# Designing an antibody Fv against a bacterial acylphosphatase

How can a protein grip a surface where charges and hydrocarbon lie side by side? On this bacterial acylphosphatase, the site spans an acidic β-strand, its neighbouring strands and a helix, mixing aspartates and arginines with valine, leucine and isoleucine. A binder must cover the nonpolar patches while finding partners for the polar groups it buries.

Target sequence: MKRVRLLISGKVQGVWYRQSTLNKAREVGVTGTVKNLDDGRVEAEIQGSEAQVQSMINWCHTGPEHARVDHIDVEDLHLAHNETSFLIMR

Starting Fv: VH: EVKLVESGGGLVQPGGSLTLSCATSGFTFSYYDMYWVRQTPEKRLEWVAYIKAPTNKKYYSDAVKGRFTISRDNAKNTLFLQMSRLKSEDTAVYYCARRPFEGGLYWGQGTSVTVSS VL: DVVMTQTPLSLPVSLGDQASISCRSSQSLDPNDPSNSLHWYLQKPGQSPKLLIYKFSNRASGVPDRFSGSGSGTDFTLKISRVEAEDLGVYFCSQTDYWGGYTFGGGTKLEIK

Predicted structure:
């Protein structure tokens, strides 16, 4: 089990990035959160198996059709206990 | 605990070759962009090369392009710098560095390379 | 390439003094643009550089609040409100973005006069 935090930069707000991430997270079977930041970035936390987390990281570099992803910072996190879903956060 | 340990430095004659290694632990190596940065005898810091994750795209400073090759082995958590056609101006302490989450670089201890007759 | 210019090259102080180190960039860096980053490092004698300030003004973990970073555009400043012996060493400013390598200032040696 791995948990990561992503900071996703580029044209990533107003392009359905958060909803597409939620849909992909449910497809892959990971838990976590995604939200827009005030500086125009998207922040995600993703928890799952090593392979599931890597699949999510790879997908996030592409994103939905109208997104342009310029850079992603990735950080290892400690596991969250009792997390059962993937949520869009405010 | 994050650890970056460089090795492979030494004394080399001009025109020679040397391969540096950086053994890493305490983080998921494949998630991070990795850098080689050098510090000259005059104490100037200069980036040398970096390799991006997850694409493994490689980038080189103009000073080393065509002579140095950066590579990584994610299965062994190891970063490499293959140096060839070494010049006296390549004399430096070479640091392995990890790009952290929006912070600056996290540095290893360095390995010394001296290019001299 | 963004050129970083530090002044002064050497800054002799007495313990307890306030110290101020300047860093100028050849291109404007906007703190509100997430692709722009300016960092400060301290290299103590015999050690590798250590992160002090990241993204213009944020202190790295464990860095005392006597250190502060400020500035915008092309002019950036590191201030130490009360110099202690553990603060001695060489300070470097650095910038990066998403598409280039890190470039560094020439360093400022903080030393006892």
């Amino acid at each position: 089990m791995k948990r990561v935090r992503l900071l996703i930069s580029g044209k990533v707000q107003g392009v359905w990035y958060r909803q597409s991430t939620l849909n992909k997270a449910r497809e892959v079977g990971v838990t976590g959160t995604v939200k827009n930041l005030d500086d125009g970035r998207v922040e995600a936390e993703i928890q799952g198996s090593e392979a599931q987390v890597q699949s999510m990281i790879n997908w996030c570099h592409t994103g939905p059709e109208h997104a342009r992803v310029d850079h992603i910072d990735v950080e290892d996190l400690h596991l969250a206990h009792n997390e059962t879903s993937f949520l869009i956060m405010r | 605990e994050v650890k970056l340990v460089e090795s492979g430095g030494g004394l080399v004659q001009p025109g020679g070759s040397l391969t540096l290694s950086c053994a890493t632990s305490g983080f998921t190596f494949s998630y991070y962009d990795m850098y080689w940065v050098r510090q000259t005898p005059e104490k100037r810091l200069e980036w040398v090369a970096y390799i991006k994750a997850p694409t493994n795209k490689k980038y080189y400073s103009d000073a080393v392009k065509g002579r140095f090759t950066i590579s990584r082995d994610n299965a062994k958590n190891t970063l490499f710098l293959q140096m060839s056609r070494l010049k006296s101006e390549d004399t430096a302490v070479y640091y392995c560095a990890r790009r952290p989450f929006e912070g600056g670089l996290y540095w290893g201890q360095g390995t010394s390379v001296t290019v001299s007759s | 390439d963004v050129v970083m210019t530090q002044t002064p090259l050497s800054l002799p102080v007495s313990l307890g003094d306030q110290a101020s180190i300047s860093c100028r960039s050849s291109q404007s860096l906007d703190p509100n643009d997430p692709s722009n980053s300016l960092h400060w490092y301290l290299q103590k004698p015999g050690q590798s550089p250590k992160l002090l300030i990241y993204k213009f003004s944020n202190r790295a973990s464990g860095v005392p609040d006597r250190f502060s970073g400020s500035g915008s555009g092309t002019d950036f400043t590191l201030k130490i409100s009360r110099v202690e012996a553990e603060d001695l060493g060489v300070y470097f400013c650095s910038q990066t973005d998403y598409w280039g390598g890190y470039t560094f200032g020439g360093g400022t040696k903080l030393e006892i006069k």

Every structure here was computed, and every binding outcome inferred from those models rather than measured. Residues are numbered sequentially along each chain. Each step was compared with the parent, the best design up to that point.

## Step 1: heavy-chain Tyr31Ile/Arg99Lys and light-chain Tyr98Leu

Predicted affinity decreased sharply, and the model could not place the variant reliably. In the parent, heavy-chain Tyr31 in CDR-H1 covered target Val4, Ile57, Val74 and Asp76, and heavy-chain Arg99 in CDR-H3 formed a salt bridge with target Asp73. Light-chain Tyr98 in CDR-L3 hydrogen-bonded to target Ser9. All three contacts were disturbed together, so none could be singled out.

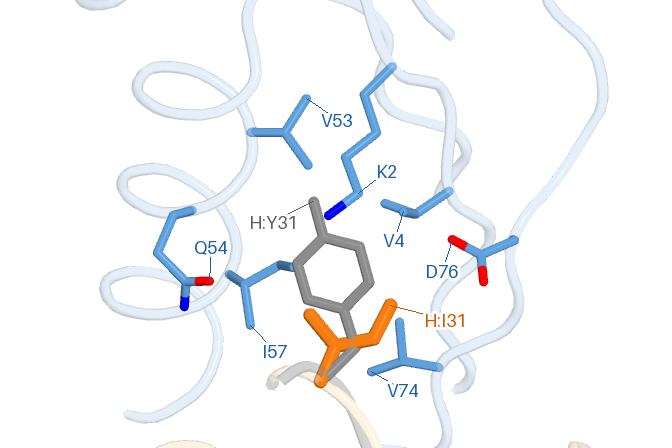
Heavy-chain Tyr31Ile near target Val4, Ile57 and Val74, with the old side chain gray, the new one orange and target residues blue. Throughout, dashed lines are the polar contacts of just the one model drawn; a bond that most other predictions lack is treated as absent in the text.

## Step 2: heavy-chain Phe27Arg/Tyr32Asn/Lys52Thr

This was a large predicted loss, again without a dependable structure. Heavy-chain Phe27 and Lys52 had only grazed the target, whereas Tyr32 lay against target Val74 and hydrogen-bonded to the side chain and backbone of Asp76. Asparagine was probably too short to do both jobs.

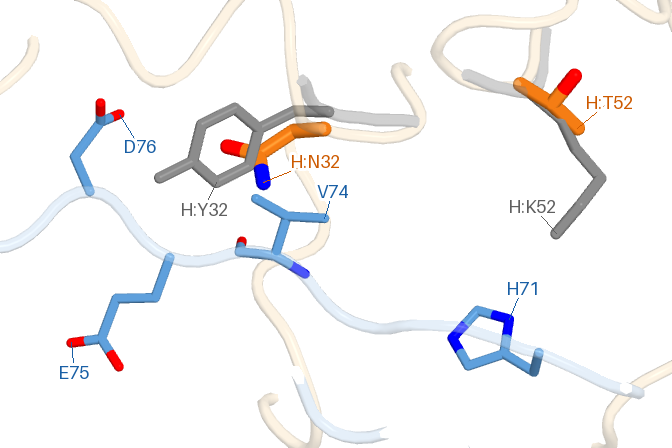
Heavy-chain Tyr32Asn/Lys52Thr, overlaid on the parent's pose, near target His71, Val74 and Asp76.

## Step 3: heavy-chain Pro54Val/Pro100Glu

The modelled interface improved, and this variant became the parent. In CDR-H2, Pro54 had touched target His61, and valine covered Asn58 as well, extending contact along the helix. Heavy-chain position 100 stayed marginal. Elsewhere, heavy-chain Arg99 gained a hydrogen bond to target His71, while Thr28 lost its bonds to target Asp76. Replacing two prolines may have let the loops resettle.

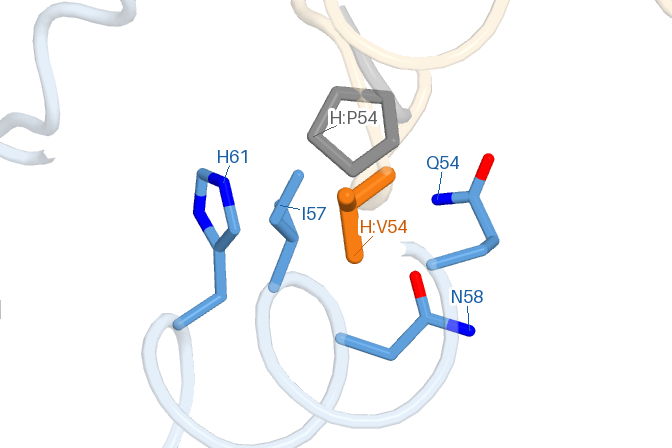
Heavy-chain Pro54Val beside target Asn58 and His61.

## Step 4: heavy-chain Tyr31Ser/Val54Asn/Glu100Tyr

These mutations were predicted to be severely damaging and left no trustworthy pose. Heavy-chain Tyr31 had by now settled against target Val4, Val53, Gln54 and Ile57, with a hydrogen bond to the Glu50 backbone. Small, polar serine could hardly fill that space, and Val54Asn removed nonpolar surface from the same helix.

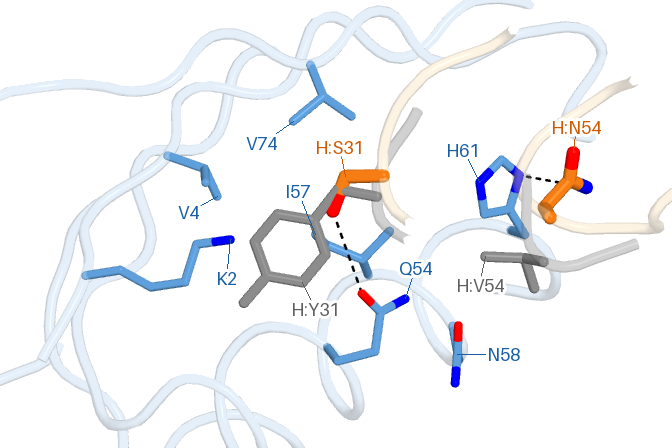
Heavy-chain Tyr31Ser/Val54Asn near target Val4, Ile57, Asn58 and His61.

## Step 5: light-chain Ser35Tyr/Thr96Ser/Tyr98Ile

A predicted gain made this the new parent. Ser35 in CDR-L1 had made no lasting contact, but tyrosine reached target Ser9 and Asp70, hydrogen-bonding to Asp70 and the Gly10 backbone. Light-chain Ile98 gave up target Ser9 and rested on Asp70 and His71, while position 96 remained off the interface. The new ring may have taken over from the old one.

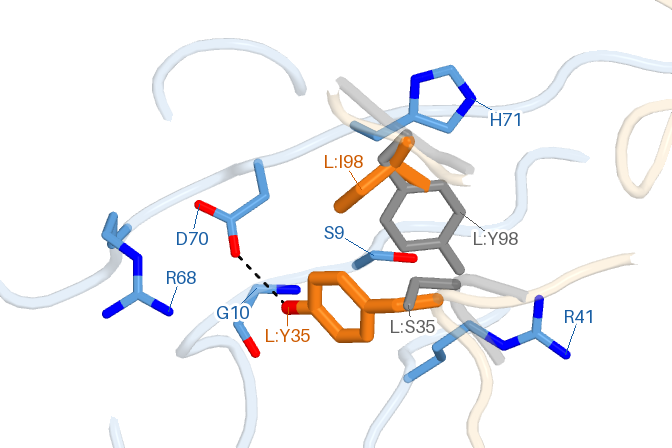
Light-chain Tyr98Ile/Ser35Tyr around target Ser9, Gly10, Asp70 and His71.

## Step 6: heavy-chain Asp33Asn and light-chain Asp97Asn/Trp99Tyr

Predicted affinity increased, and all three mutations were carried forward. Heavy-chain Asp33 had merely brushed target His71, whereas asparagine hydrogen-bonded to the Ile72 backbone. An amide can donate a hydrogen bond that a carboxylate cannot.

Light-chain Tyr99 kept tryptophan's contact with target Asp70 and added a hydrogen bond, as Tyr35 lost its hold there. Heavy-chain Lys52 also bonded to the target Asp70 backbone. Light-chain Asn97 made no steady contact, though shedding two negative charges may have suited the acidic strand.

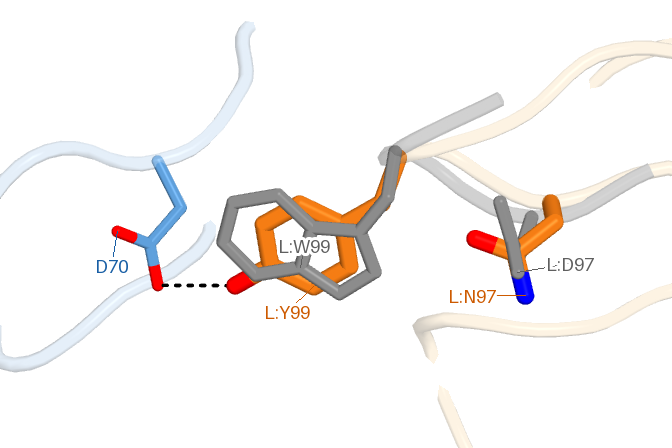
Light-chain Trp99Tyr/Asp97Asn with target Asp70.

## Step 7: heavy-chain Ser30Asp and light-chain Ile98Leu/Tyr99His

The modelled interface deteriorated. Heavy-chain Asp30 lost serine's hydrogen bond to target Gln54, and the shorter light-chain His99 scarcely reached target Asp70. Light-chain Leu98 preserved the contact with target His71, making it the least obvious cause.

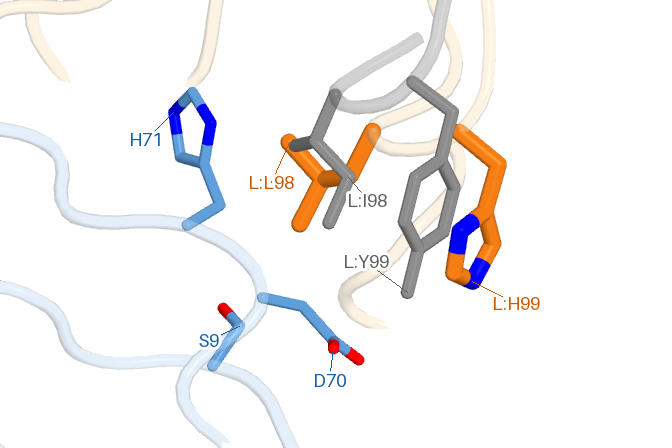
Light-chain Ile98Leu/Tyr99His near target Ser9, Asp70 and His71.

## Step 8: heavy-chain Ser30Pro/Phe101Trp and light-chain Tyr99Phe

This set was predicted to be tolerated, with no clear change, so the parent stayed. In CDR-H3, Phe101 had covered target Arg5, Leu7, Asp73, Val74 and Glu75, and tryptophan added Leu6 and Glu43. Heavy-chain Pro30 and light-chain Phe99 lost the hydrogen bonds to target Gln54 and Asp70, although light-chain Tyr35 picked up the latter. Gains and losses may have cancelled.

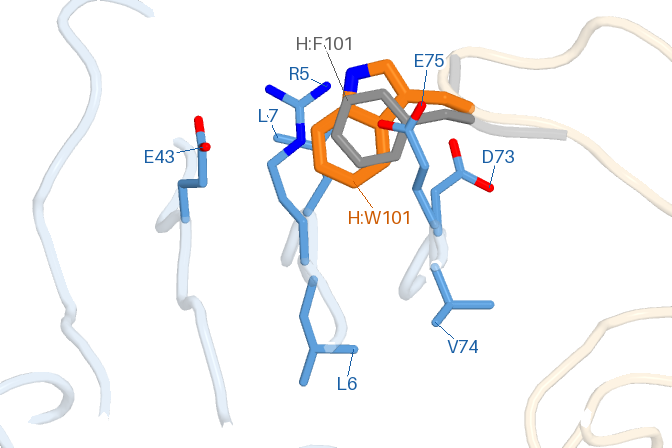
Heavy-chain Phe101Trp among target Arg5, Leu6, Leu7, Glu43 and Val74.

## Step 9: heavy-chain Tyr32Arg/Arg99Leu

Predicted affinity fell. Heavy-chain Arg32 still touched target Val74 and bonded to its backbone, but abandoned Asp76. Heavy-chain Leu99 could supply neither the salt bridge to target Asp73 nor the hydrogen bond to His71. Moving the positive charge apparently did not replace those pairings.

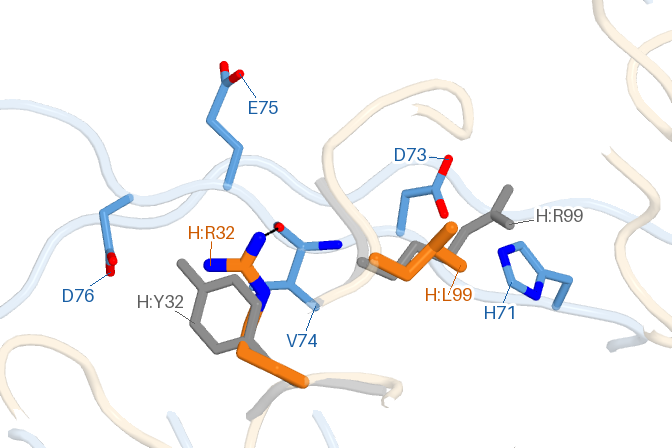
Heavy-chain Tyr32Arg/Arg99Leu along target His71, Asp73, Val74 and Asp76.

## Step 10: heavy-chain Tyr32Ile and light-chain Tyr35Leu

The pair was predicted to be strongly damaging. Heavy-chain Ile32, with no hydroxyl, lost the bonds to target Asp76 and hardly met Val74. Light-chain Leu35 lost contacts that were already faint, so position 32 was the likelier cause.

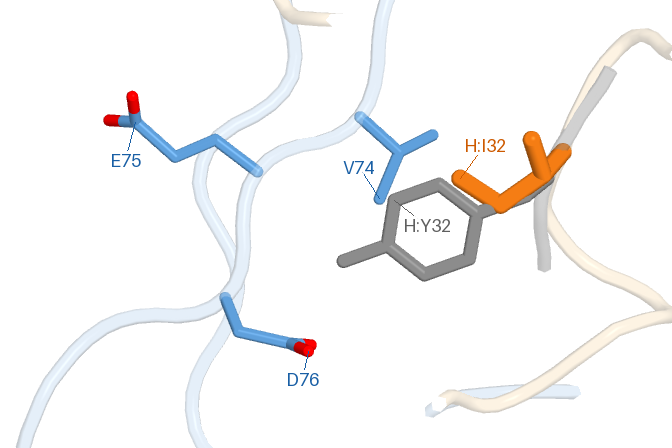
Heavy-chain Tyr32Ile beside target Val74, Glu75 and Asp76.

## Step 11: heavy-chain Glu102Val/Gly103Lys and light-chain Ile98Trp

The result was a predicted loss. Heavy-chain Val102 gave up glutamate's salt bridge to target Arg41 and its backbone bond to Asp73. Heavy-chain Lys103 formed a new salt bridge with target Glu75, and light-chain Trp98 touched target Asp70 and bonded through its backbone to His71. These additions seemingly could not compensate, especially as heavy-chain Arg99 lost target His71.

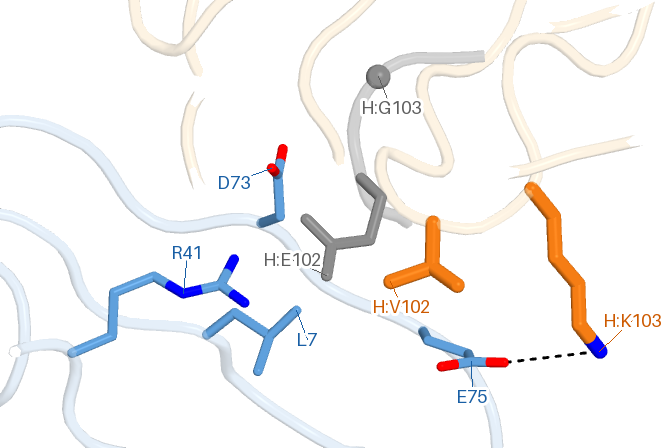
Heavy-chain Glu102Val/Gly103Lys near target Leu7, Arg41, Asp73 and Glu75.

## Step 12: heavy-chain Tyr31Leu/Val54Pro and light-chain Ile98Phe

The modelled interface deteriorated greatly. Heavy-chain Leu31 touched only target Ile57 and Val74, losing Val4, Val53, Gln54 and the Glu50 backbone. Heavy-chain Pro54 traded target Asn58 for Ile57, while light-chain Phe98 added target Ser9. The weakened hold on the helix suggested that hydrophobicity alone could not replace tyrosine.

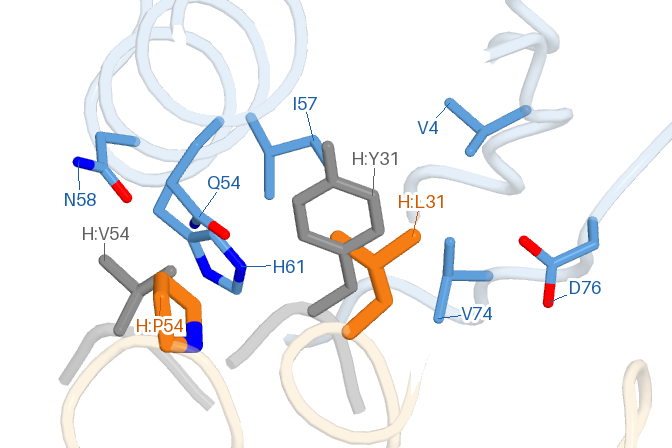
Heavy-chain Tyr31Leu/Val54Pro near target Val4, Ile57, Asn58 and His61.

## Step 13: heavy-chain Ser30Ile/Asn33Ser and light-chain Tyr99Met

These changes were predicted to be damaging. Heavy-chain Ile30 and light-chain Met99 still touched target Gln54 and Asp70, respectively, but without hydrogen bonds. Heavy-chain Ser33 lost the bond to the target Ile72 backbone. Because the other two bonds had been dispensable in step 8, position 33 was a plausible cause.

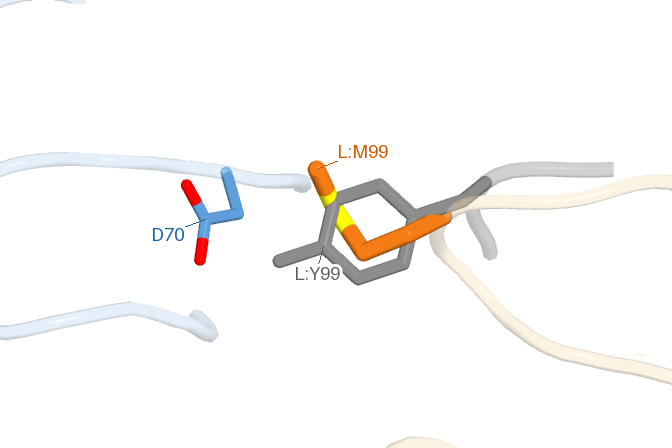
Light-chain Tyr99Met against target Asp70.

## Step 14: heavy-chain Asn33Ser/Ala53Val/Phe101Tyr

Predicted affinity dropped steeply. Heavy-chain Ser33 had no lasting contact, and position 53 remained peripheral. Heavy-chain Tyr101 kept target Arg5, Leu7 and Glu75 but lost Asp73 and Val74. Since the bulkier tryptophan had fitted, the hydroxyl's polarity or placement may have mattered more than size.

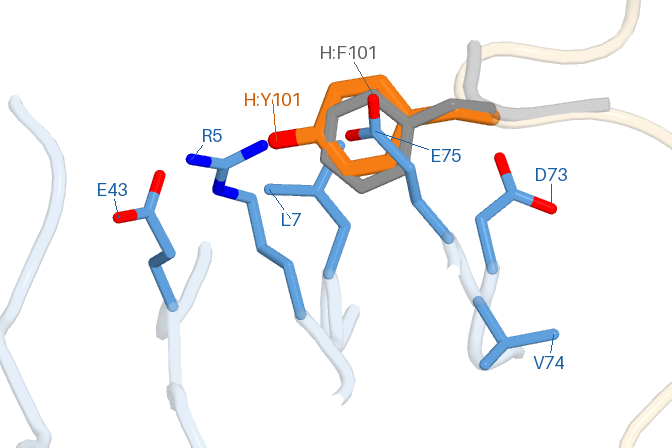
Heavy-chain Phe101Tyr near target Arg5, Leu7, Asp73, Val74 and Glu75.

## Step 15: heavy-chain Tyr31Glu/Phe101Tyr

A large predicted loss followed, with no reliable placement of the Fv. Both mutations altered broad packing contacts. Heavy-chain Glu31 would have put a charge against target Val4, Val53 and Ile57, near the like-charged Glu50, where burial should be costly.

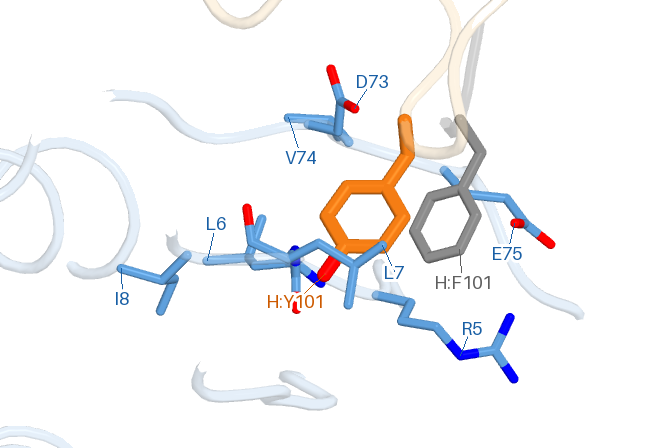
Heavy-chain Phe101Tyr, overlaid on the parent's pose, near target Arg5, Leu7 and Val74.

## Step 16: heavy-chain Tyr32Leu/Asn33Asp and light-chain Ile98Tyr

The model predicted lower affinity. Heavy-chain Leu32 lost target Asp76, and Asp33 lost the target Ile72 backbone. Light-chain Tyr98 regained contact with target Ser9, apparently too little to offset the missing hydrogen bonds.

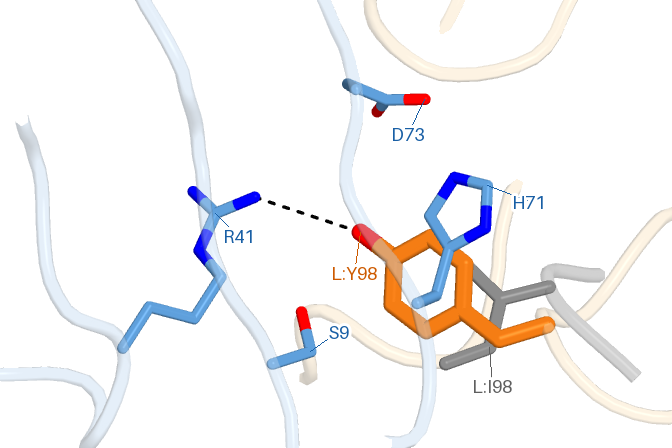
Light-chain Ile98Tyr near target Ser9, Arg41, His71 and Asp73.

## Step 17: heavy-chain Tyr31Glu and light-chain Tyr99Trp

This combination was predicted to be highly damaging, and no convincing pose emerged. Light-chain Trp99 replaced a hydrogen-bond partner of target Asp70, but earlier parents had accommodated it. Suspicion therefore fell on heavy-chain Glu31, facing the nonpolar patch around target Val4 and Ile57.

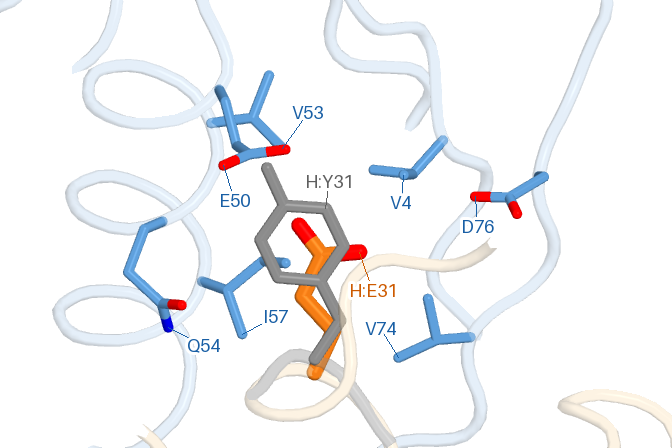
Heavy-chain Tyr31Glu, overlaid on the parent's pose, near target Val4, Glu50, Val53 and Ile57.

## The best design

The step 6 variant was best overall, with a confidently modelled interface and a large predicted gain over the start. It carried heavy-chain Asp33Asn/Pro54Val/Pro100Glu and light-chain Ser35Tyr/Thr96Ser/Asp97Asn/Tyr98Ile/Trp99Tyr.

Final Fv: VH: EVKLVESGGGLVQPGGSLTLSCATSGFTFSYYNMYWVRQTPEKRLEWVAYIKAVTNKKYYSDAVKGRFTISRDNAKNTLFLQMSRLKSEDTAVYYCARREFEGGLYWGQGTSVTVSS VL: DVVMTQTPLSLPVSLGDQASISCRSSQSLDPNDPYNSLHWYLQKPGQSPKLLIYKFSNRASGVPDRFSGSGSGTDFTLKISRVEAEDLGVYFCSQSNIYGGYTFGGGTKLEIK

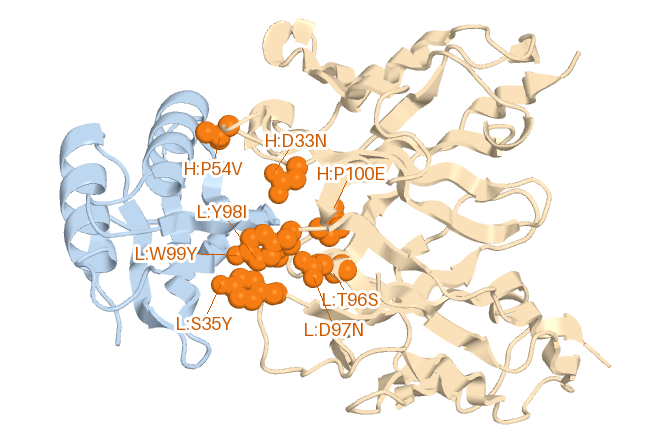
The final complex, with the target pale blue, the binder pale orange and side chains that differ from the start as orange spheres.

## What this target wants

Mutations always came in groups, so each preference is an inference. The predictions favored a core of heavy-chain aromatics: Tyr31 over target Val4, Val53 and Ile57, Tyr32 spanning target Val74 and Asp76, and Phe101, or perhaps tryptophan, over target Arg5 and Leu7.

Around that core, they favored specific polar partners on the heavy chain: Asn33 for the target Ile72 backbone, Arg99 for target Asp73 and Glu102 for target Arg41. At the edges, heavy-chain Val54 suited the helix, light-chain Ile98 covered target His71, and a light-chain tyrosine at 35 or 99 could hydrogen-bond to target Asp70.

The predictions argued against aliphatic, small or charged replacements for heavy-chain Tyr31 and Tyr32, against tyrosine at heavy-chain 101, and against trading established salt bridges or backbone hydrogen bonds for new contacts elsewhere.